# Editing a minibinder against a DUF1579 protein

Our target is a DUF1579 domain-containing protein from Alphaproteobacteria.

Here is its sequence: MEAQTEREQSPEEGWLRRLVGEWNVEAPAPDGEGTIKGRETARLFGSWVLLEGSSQMPDGSVHASLMTLGFDPARGRVVGNWVGSMMSHLWVYEGGLDAAGTTLTLDTSGPAMDGSGASADYQDVITFEGEDTRILTSRQRQPDGAWRDLFCVRYSREG

And here is the starting binder: MLTKAEIVAEVAKKIFKNFFGMPDDEAEEIVEEALEEAGDDPKKVIKALIYLAGFPGYLWAGAVYRELKEVVEELDDDDDDRRRRR

Here is the predicted structure of the unmutated complex.
Amino acid sequence: MEAQTEREQSPEEGWLRRLVGEWNVEAPAPDGEGTIKGRETARLFGSWVLLEGSSQMPDGSVHASLMTLGFDPARGRVVGNWVGSMMSHLWVYEGGLDAAGTTLTLDTSGPAMDGSGASADYQDVITFEGEDTRILTSRQRQPDGAWRDLFCVRYSREG
Amino acid sequence: MLTKAEIVAEVAKKIFKNFFGMPDDEAEEIVEEALEEAGDDPKKVIKALIYLAGFPGYLWAGAVYRELKEVVEELDDDDDDRRRRR
Repeated sequence: MEAQTEREQSPEEGWLRRLVGEWNVEAPAPDGEGTIKGRETARLFGSWVLLEGSSQMPDGSVHASLMTLGFDPARGRVVGNWVGSMMSHLWVYEGGLDAAGTTLTLDTSGPAMDGSGASADYQDVITFEGEDTRILTSRQRQPDGAWRDLFCVRYSREG
Repeated sequence: MLTKAEIVAEVAKKIFKNFFGMPDDEAEEIVEEALEEAGDDPKKVIKALIYLAGFPGYLWAGAVYRELKEVVEELDDDDDDRRRRR
């Protein structure tokens, strides 16, 4: 095994490392009464960031998720995936930072929300509000080409 | 002729199966139980469907809720259009 050549860290890799830590998760409840609460632990796995999320349902059961993000230097893109405990589809990401280097937009595709069985395009958009707060907005591309927000999740760094 | 509640439940069944990948028998059982609990009231059926599917703590729950509400709104608009044409 030969010695590894040191490479410069990309802006994307630097941005991704800001995700590392423990986070409290909040989103609006679907019927408008209260908030959905959860937690996310994000850690490094080599150059990848692994994000494990969980939330407790009203019946006491736990819904969990795994997100994997990394930078692919050959493509110049952020890549990864997302799976949730109540979903069978593997959401495969490809995306990048905006010109200012503040917002990560992750493109993906999967079954359309209307249940038709057709494929639809989606984006998960992640923006930091300082070092201790970030917002994730998930949105679906509509037939007219506009984006429609599906949900918005607030993450607050734990202590 | 399906009621508005039954139409919404059929759309929800497709979402459970096609978007979430829920097994057919599980989706059918949820739909049947929701209609039994809520009867012909589309708003009550939507809430029952969300609860029985285990969605209330899940990020996608709000999107599912809105999708189903839009089905009801379209059915209500169709009724209004038919009345105006008479």

Every structure and binding outcome we discuss is computed, and none is measured.

## 1. G57Y, Y58D, R66N and E70D

We always edit the best design so far, which we call the template. In the binder's loop, the Gly57 backbone hydrogen-bonds to target Ser55, and Tyr58 rests on target His63 and Met86. In binder helix 4, Arg66 hydrogen-bonds to the target backbone near Arg148, with which binder Glu70 forms a salt bridge.

In this variant, the predicted interaction with the target is preserved. The new tyrosine trades the backbone bond for packing against target Ile36, Met57 and Pro58, and binder Asp58 hydrogen-bonds to target His63. The asparagine loses the arginine's bonds, while the salt bridge survives. Gains and losses may cancel, and we keep the template.

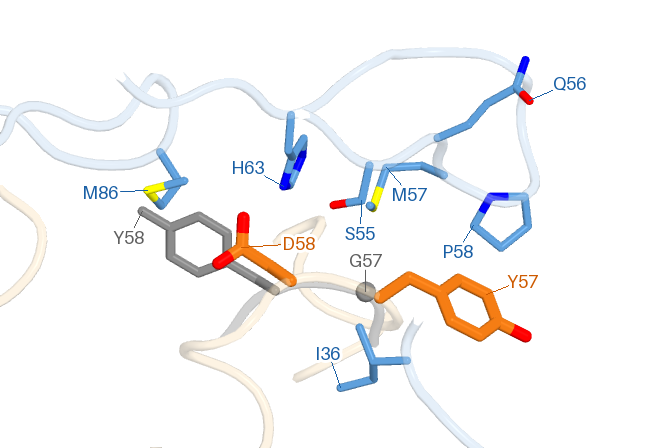
Y58D and G57Y near target Ile36, Met57 and His63, with old side chains in gray, new ones in orange and target residues in blue. In every panel, a dashed line is a polar contact in that particular model; some don't hold up in repeat predictions, and the text doesn't count them.

## 2. F19A, K47E, A53K and L59P

Phe19, in binder helix 1, lies against target Met87, Trp91, Pro111 and Met113. In helix 3, Lys47 and Ala53 graze target Asp31 and Met86, respectively. Leu59, in helix 4, touches target Phe151 and Val153.

The predicted binding verdict: steady, so the template stays. The alanine reaches only target Met113 and the proline only Phe151, while the helix 3 edits make little contact. Binder Ile15 and Phe20 gain packing, perhaps compensating for the missing ring.

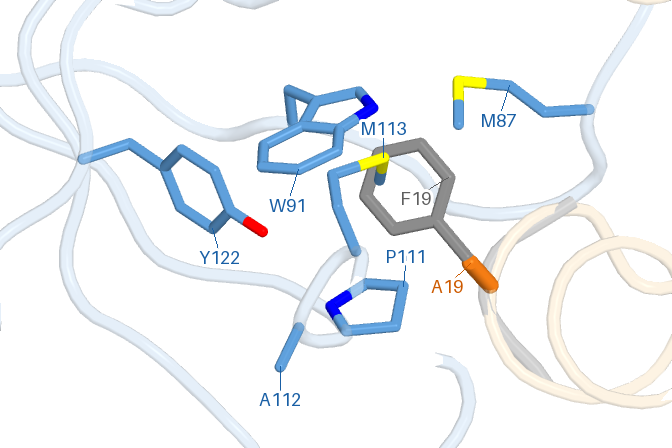
F19A beside target Met87, Trp91, Pro111 and Met113.

## 3. A63P and E67Q

Both edits fall in binder helix 4, where Ala63 touches target Met113 and Leu150, and Glu67 lies along target Met113 and Asp114.

What they do to predicted binding is leave it about as is, and neither is kept. Both positions lose target Met113, but the proline touches Leu150 and Phe151 and the glutamine retains Asp114. Proline often disrupts helices, yet seems tolerated here.

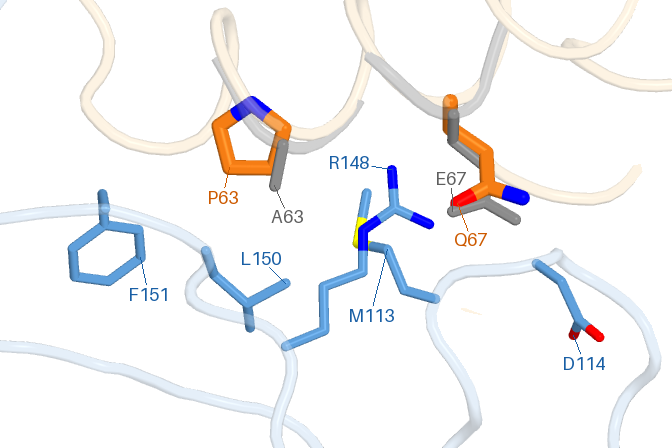
E67Q and A63P with target Met113, Asp114, Leu150 and Phe151.

## 4. F20G and P56R

Binder Phe20, in helix 1, leans on target Met87 and shares a backbone hydrogen bond with target Ser88. Pro56, in the binder's loop, meets target Pro58.

In this variant, the modelled interaction is weakened. The arginine keeps the proline's contact and adds a salt bridge to target Asp31, but the glycine only skims the surface. Losing a hydrophobic ring, and loosening a helix with glycine, may outweigh the new charge pair.

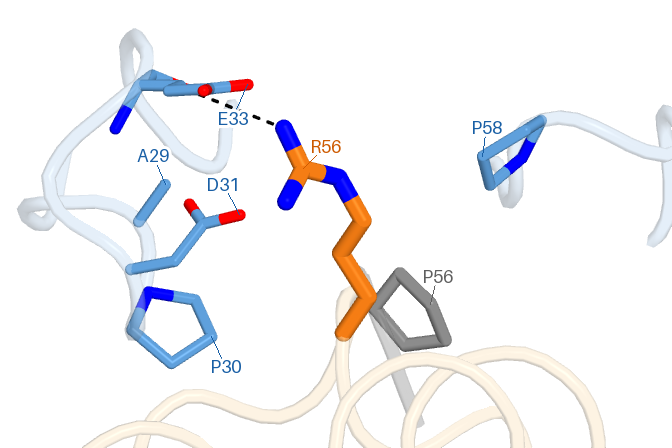
P56R near target Asp31 and Pro58.

## 5. K14L, F20H, A63S and E67A

Binder Lys14, in helix 1, touches target Gly115. Binder Phe20 sits on target Met87, and binder Ala63 and Glu67 share target Met113.

The computed verdict on binding: worsened. The leucine keeps its contact, and the serine adds a hydrogen bond to the backbone of target Leu150. But the histidine leaves target Met87, and binder Ala67 has no lasting contact. That lost packing is a plausible cause.

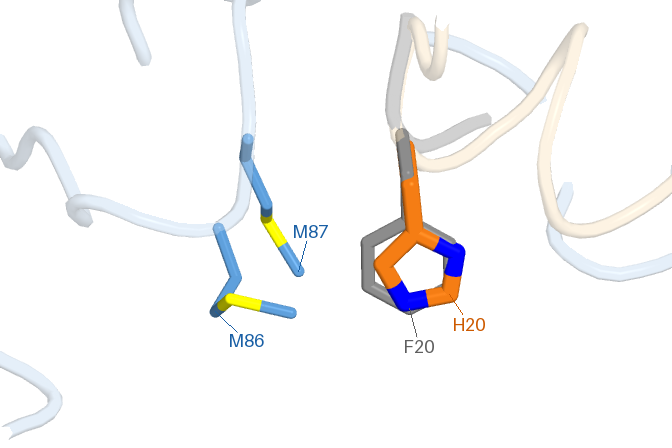
F20H beside target Met86 and Met87.

## 6. F19I, F55N, G62A and A63V

Binder Phe19 covers the patch around target Trp91, and Phe55, in the binder's loop, touches target Met86. In helix 4, Gly62 brushes target Pro30, and Ala63 meets target Met113 and Leu150.

What these edits do to predicted binding is weaken it greatly. The isoleucine loses target Met87 and Trp91, the asparagine moves to Met57 and Ser61, and the valine adds Phe151. The new alanine makes little contact. Hydrogen bonds to target Ser55 and Ser88 disappear, suggesting that the binder sits differently.

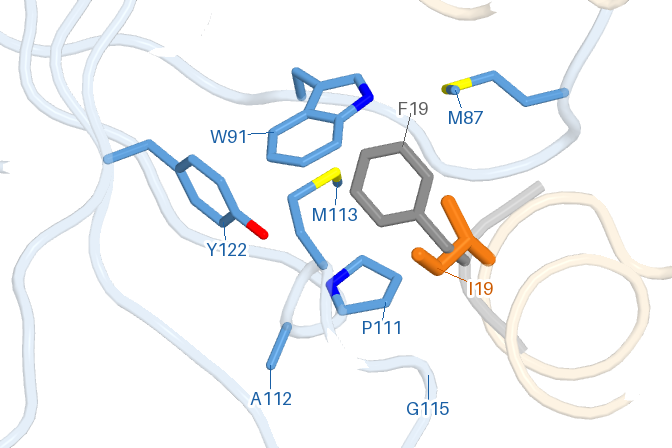
F19I among target Met87, Trp91, Pro111 and Met113.

## 7. F19I and A63W

We return to binder Phe19 and Ala63, which touch target Met113 from different helices.

In this variant, the predicted interaction is far weaker. The binder cannot be placed reliably, so we have no new contacts to read. Since alanine at position 19 is tolerated in design 2, crowding by tryptophan at 63 is a reasonable suspect, though isoleucine may contribute.

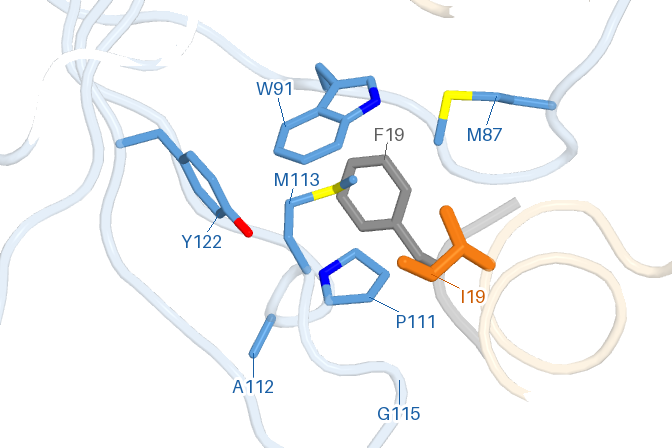
F19I with target Trp91, Pro111 and Met113.

## 8. Y58D and E70D

Now we see half of design 1 on its own. Binder Tyr58 rests on target His63 and Met86, and binder Glu70 pairs with target Arg148.

The predicted binding verdict: improved, and this becomes the template. Binder Asp58 hydrogen-bonds to target His63 and touches Met57, while binder Asp70 keeps the salt bridge. Binder Trp60 gains target Met86, although the backbone bond to target Ser88 goes. A short carboxylate probably suits the histidine, but we cannot divide the credit. The other edits in design 1 apparently offset this gain.

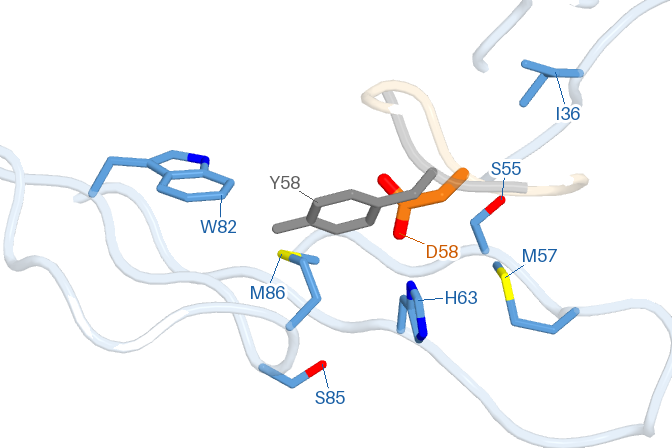
Y58D near target Met57, His63 and Met86.

## 9. D58T and E67A

In our new template, Asp58 bonds to target His63. Binder Glu67 touches target Met113 and Asp114, and now also forms a salt bridge with target Arg148.

What this pair does to modelled binding is weaken it. The threonine keeps the packing without the hydrogen bond, and the alanine loses the salt bridge and most of its contact. Either polar loss could matter.

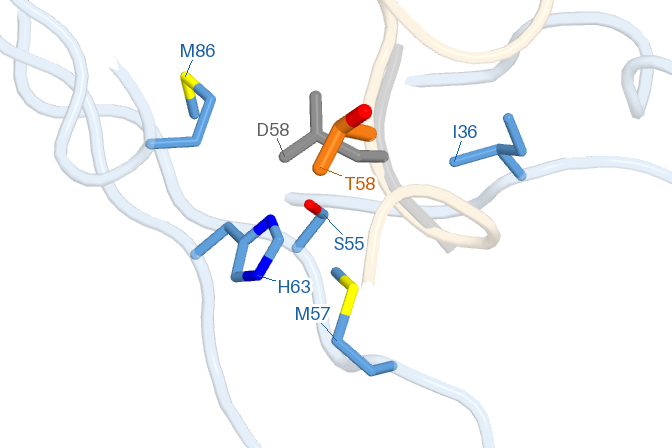
D58T beside target Met57 and His63.

## 10. N18L, F19W, W60F and V64F

In binder helix 1, Asn18 hydrogen-bonds to the backbone of target Gly115, and Phe19 touches target Trp91, Pro111 and Met113. In helix 4, Trp60 spans target Met86, Met87, Met113 and Phe151, while Val64 grazes Met113.

In this variant, the computed interaction is greatly weakened. Binder Trp19 gains hydrogen bonds to target Pro111 and Tyr122, but leucine cannot replace the asparagine's bond. Binder Phe60 swaps target Met113 for Trp82, and binder Phe64 adds little. We may be seeing a poorer fit to the target loop carrying Met113 and Gly115.

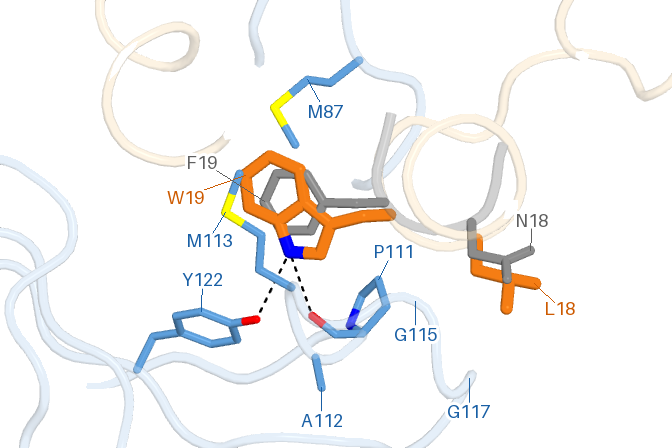
F19W and N18L with target Pro111, Met113, Gly115 and Tyr122.

## 11. K14S, N18S, F20Y and L59Y

Binder Lys14 and Asn18 both meet target Gly115. Binder Phe20 covers target Met86 and Met87, and binder Leu59 touches target Val153.

The predicted verdict on binding: worsened. Binder Ser14 holds its contact, Tyr20 regains the backbone bond to target Ser88, and Tyr59 spreads onto target Ala27, Ile36 and Phe151. Yet the hydrogen bonds from binder positions 18 and 58 vanish, and extra packing apparently does not repay them.

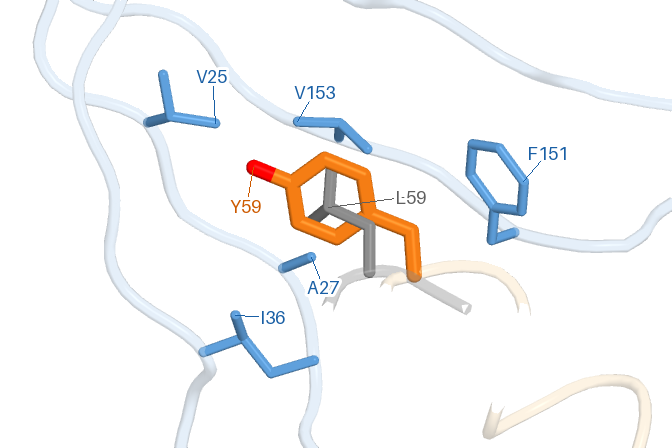
L59Y among target Ala27, Ile36, Phe151 and Val153.

## 12. F19V, P56D, A61G and G62T

Binder Phe19 touches target Trp91, Pro111 and Met113, and binder Pro56 meets target Pro58. In helix 4, Ala61 rests on target Pro30, while Gly62 only brushes target Pro30 and Leu150.

What these edits do to predicted binding is strengthen it, and all four enter the template. The threonine reaches target Phe151. The valine keeps target Pro111 and Met113, while binder Trp60 takes over the contact with target Trp91. The aspartate and glycine hardly touch the target. Helix 4 may be seated better, though no edit is tested alone.

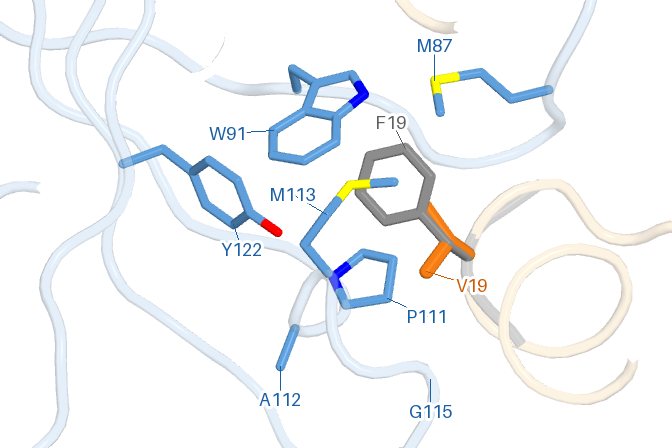
F19V beside target Trp91, Pro111 and Met113.

## 13. G57S and R66N

The backbone of binder Gly57 bonds to target Ser55. Binder Arg66 hydrogen-bonds to the target strand at Arg148, Asp149 and Leu150.

In this variant, the modelled interaction is preserved, and the template stands. The serine keeps the backbone bond and adds target Met57. The asparagine retains only its backbone bond to target Arg148, so the arginine side chain looks dispensable.

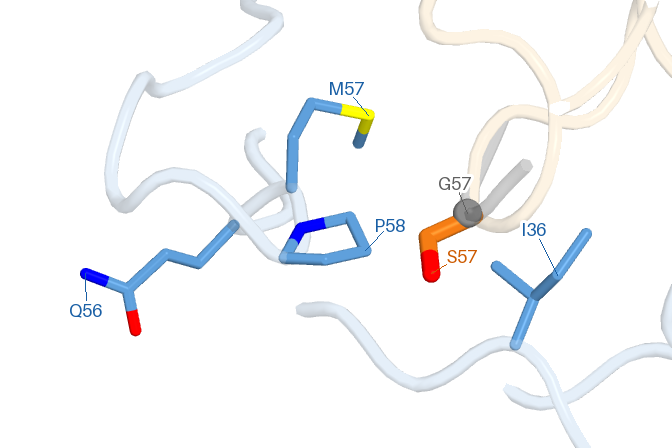
G57S near target Ile36, Met57 and Pro58.

## 14. F20Y and E67Q

Binder Phe20 lies on target Met86 and Met87, and binder Glu67 touches target Met113 and Asp114 while pairing with Arg148.

The computed binding verdict: worsened. Both replacements keep their packing, but neutral glutamine loses the salt bridge, and binder Trp60 slips off target Trp82 and Met86. E67Q is tolerated in design 3, whose template lacks that bridge, so the charge may matter now. The added hydroxyl could also be responsible.

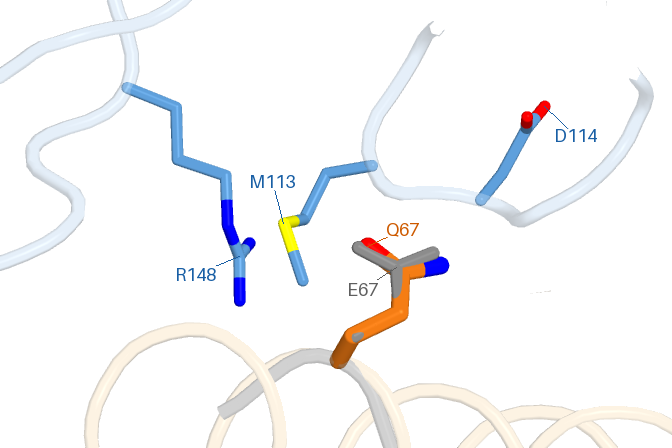
E67Q with target Met113, Asp114 and Arg148.

## 15. F55L and L59P

Binder Phe55 touches target Met86, and binder Leu59 sits against target Ile36, Phe151 and Val153.

What the pair does to expected binding is leave it much the same, so neither is carried forward. Both new residues keep those partners, although binder Trp60 loses target Trp82 and Met86. Smaller nonpolar side chains seem sufficient here.

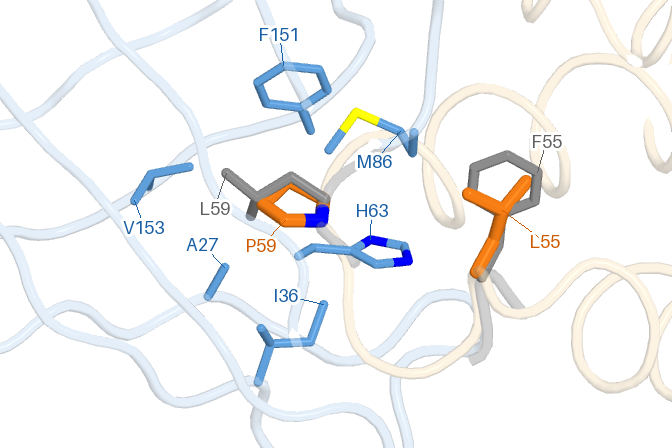
L59P and F55L near target Ile36, Met86, Phe151 and Val153.

## 16. K14Y, D58M, T62W and E67F

Binder Lys14 touches target Gly115, and binder Thr62 touches target Phe151. Binder Asp58 and Glu67 make their polar links to target His63 and Arg148.

In this variant, the predicted interaction is much weaker. The tyrosine keeps its contact, and the tryptophan extends over target Pro28, Ala29, Pro30 and Ile36. But methionine and phenylalanine lose both polar links, and binder Asn18, Phe55 and Leu59 shed contacts. Added bulk may be pushing the surfaces out of register.

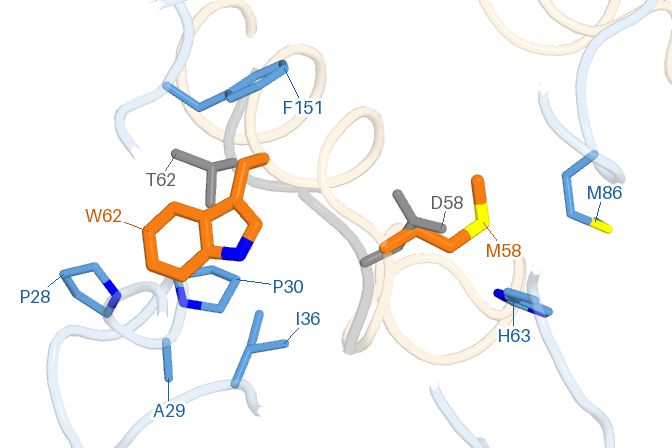
T62W and D58M with target Pro30, Ile36, His63 and Phe151.

## 17. N18K, F20K, D58E and E67D

Binder Asn18, Asp58 and Glu67 bond to target Gly115, His63 and Arg148, respectively, and binder Phe20 covers target Met86 and Met87.

The predicted binding verdict: greatly worsened. No dependable arrangement emerges, so contacts cannot explain this result. On general chemistry, lysine should suit a methionine patch poorly, and changing an acid's length can misplace its charge.

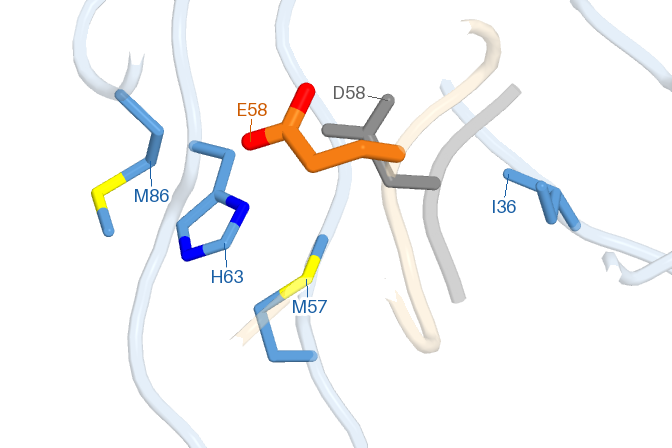
D58E near target Met57 and His63.

## 18. V45L, L59V, T62V and R66Q

Val45, in binder helix 3, has no stable target contact. Binder Leu59 and Thr62 share target Phe151, and binder Arg66 bonds to the target strand from Arg148 to Leu150.

What these edits do to computed binding is leave it about as is, and the template stays. Binder Leu45 remains uninvolved, Val59 keeps only target Phe151, and Val62 adds target Pro30. The glutamine keeps just the backbone bond to target Arg148. These positions appear to accept modest changes.

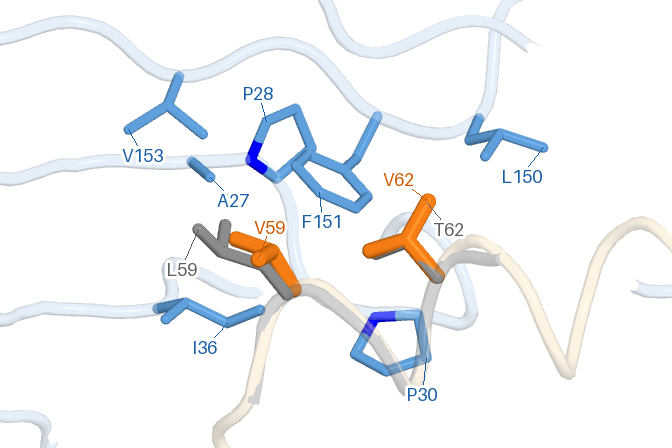
T62V and L59V among target Pro30, Ile36, Phe151 and Val153.

## What this target wants

Our best is design 12, which is predicted to bind better than the start, with a confidently modelled interface. It carries Y58D and E70D, followed by F19V, P56D, A61G and G62T.

Here is its sequence: MLTKAEIVAEVAKKIFKNVFGMPDDEAEEIVEEALEEAGDDPKKVIKALIYLAGFDGDLWGTAVYRELKDVVEELDDDDDDRRRRR

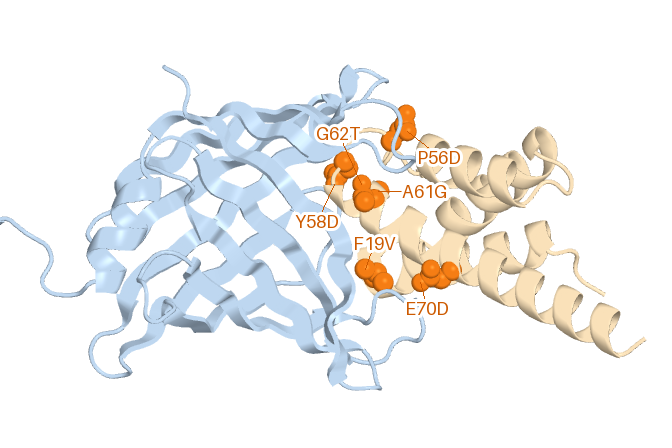
The final complex, with the target in pale blue, the binder in pale orange and side chains that differ from the start as orange spheres.

The predictions favor a hydrophobic center. Binder Trp60 spans the target's methionines and aromatic rings, Phe20 covers target Met86 and Met87, and small Ala63 fits against target Met113 and Leu150. Moderate side chains suffice nearby: the binder's Val19, Leu59 and Thr62.

Around that center, they favor well-placed polar groups: binder Asn18 for the backbone of target Gly115, binder Asp58 for target His63, and binder Glu67 and Asp70 for target Arg148. Binder positions 57, 59 and 66 are more forgiving.

Because edits always come in groups, our cautions are inferences. Every design replacing binder Asn18, Phe20, Asp58 or Trp60 fares worse in prediction, as do those with valine or tryptophan at 63. The predictions favor avoiding those changes, and keeping the polar links rather than trading them for bulk.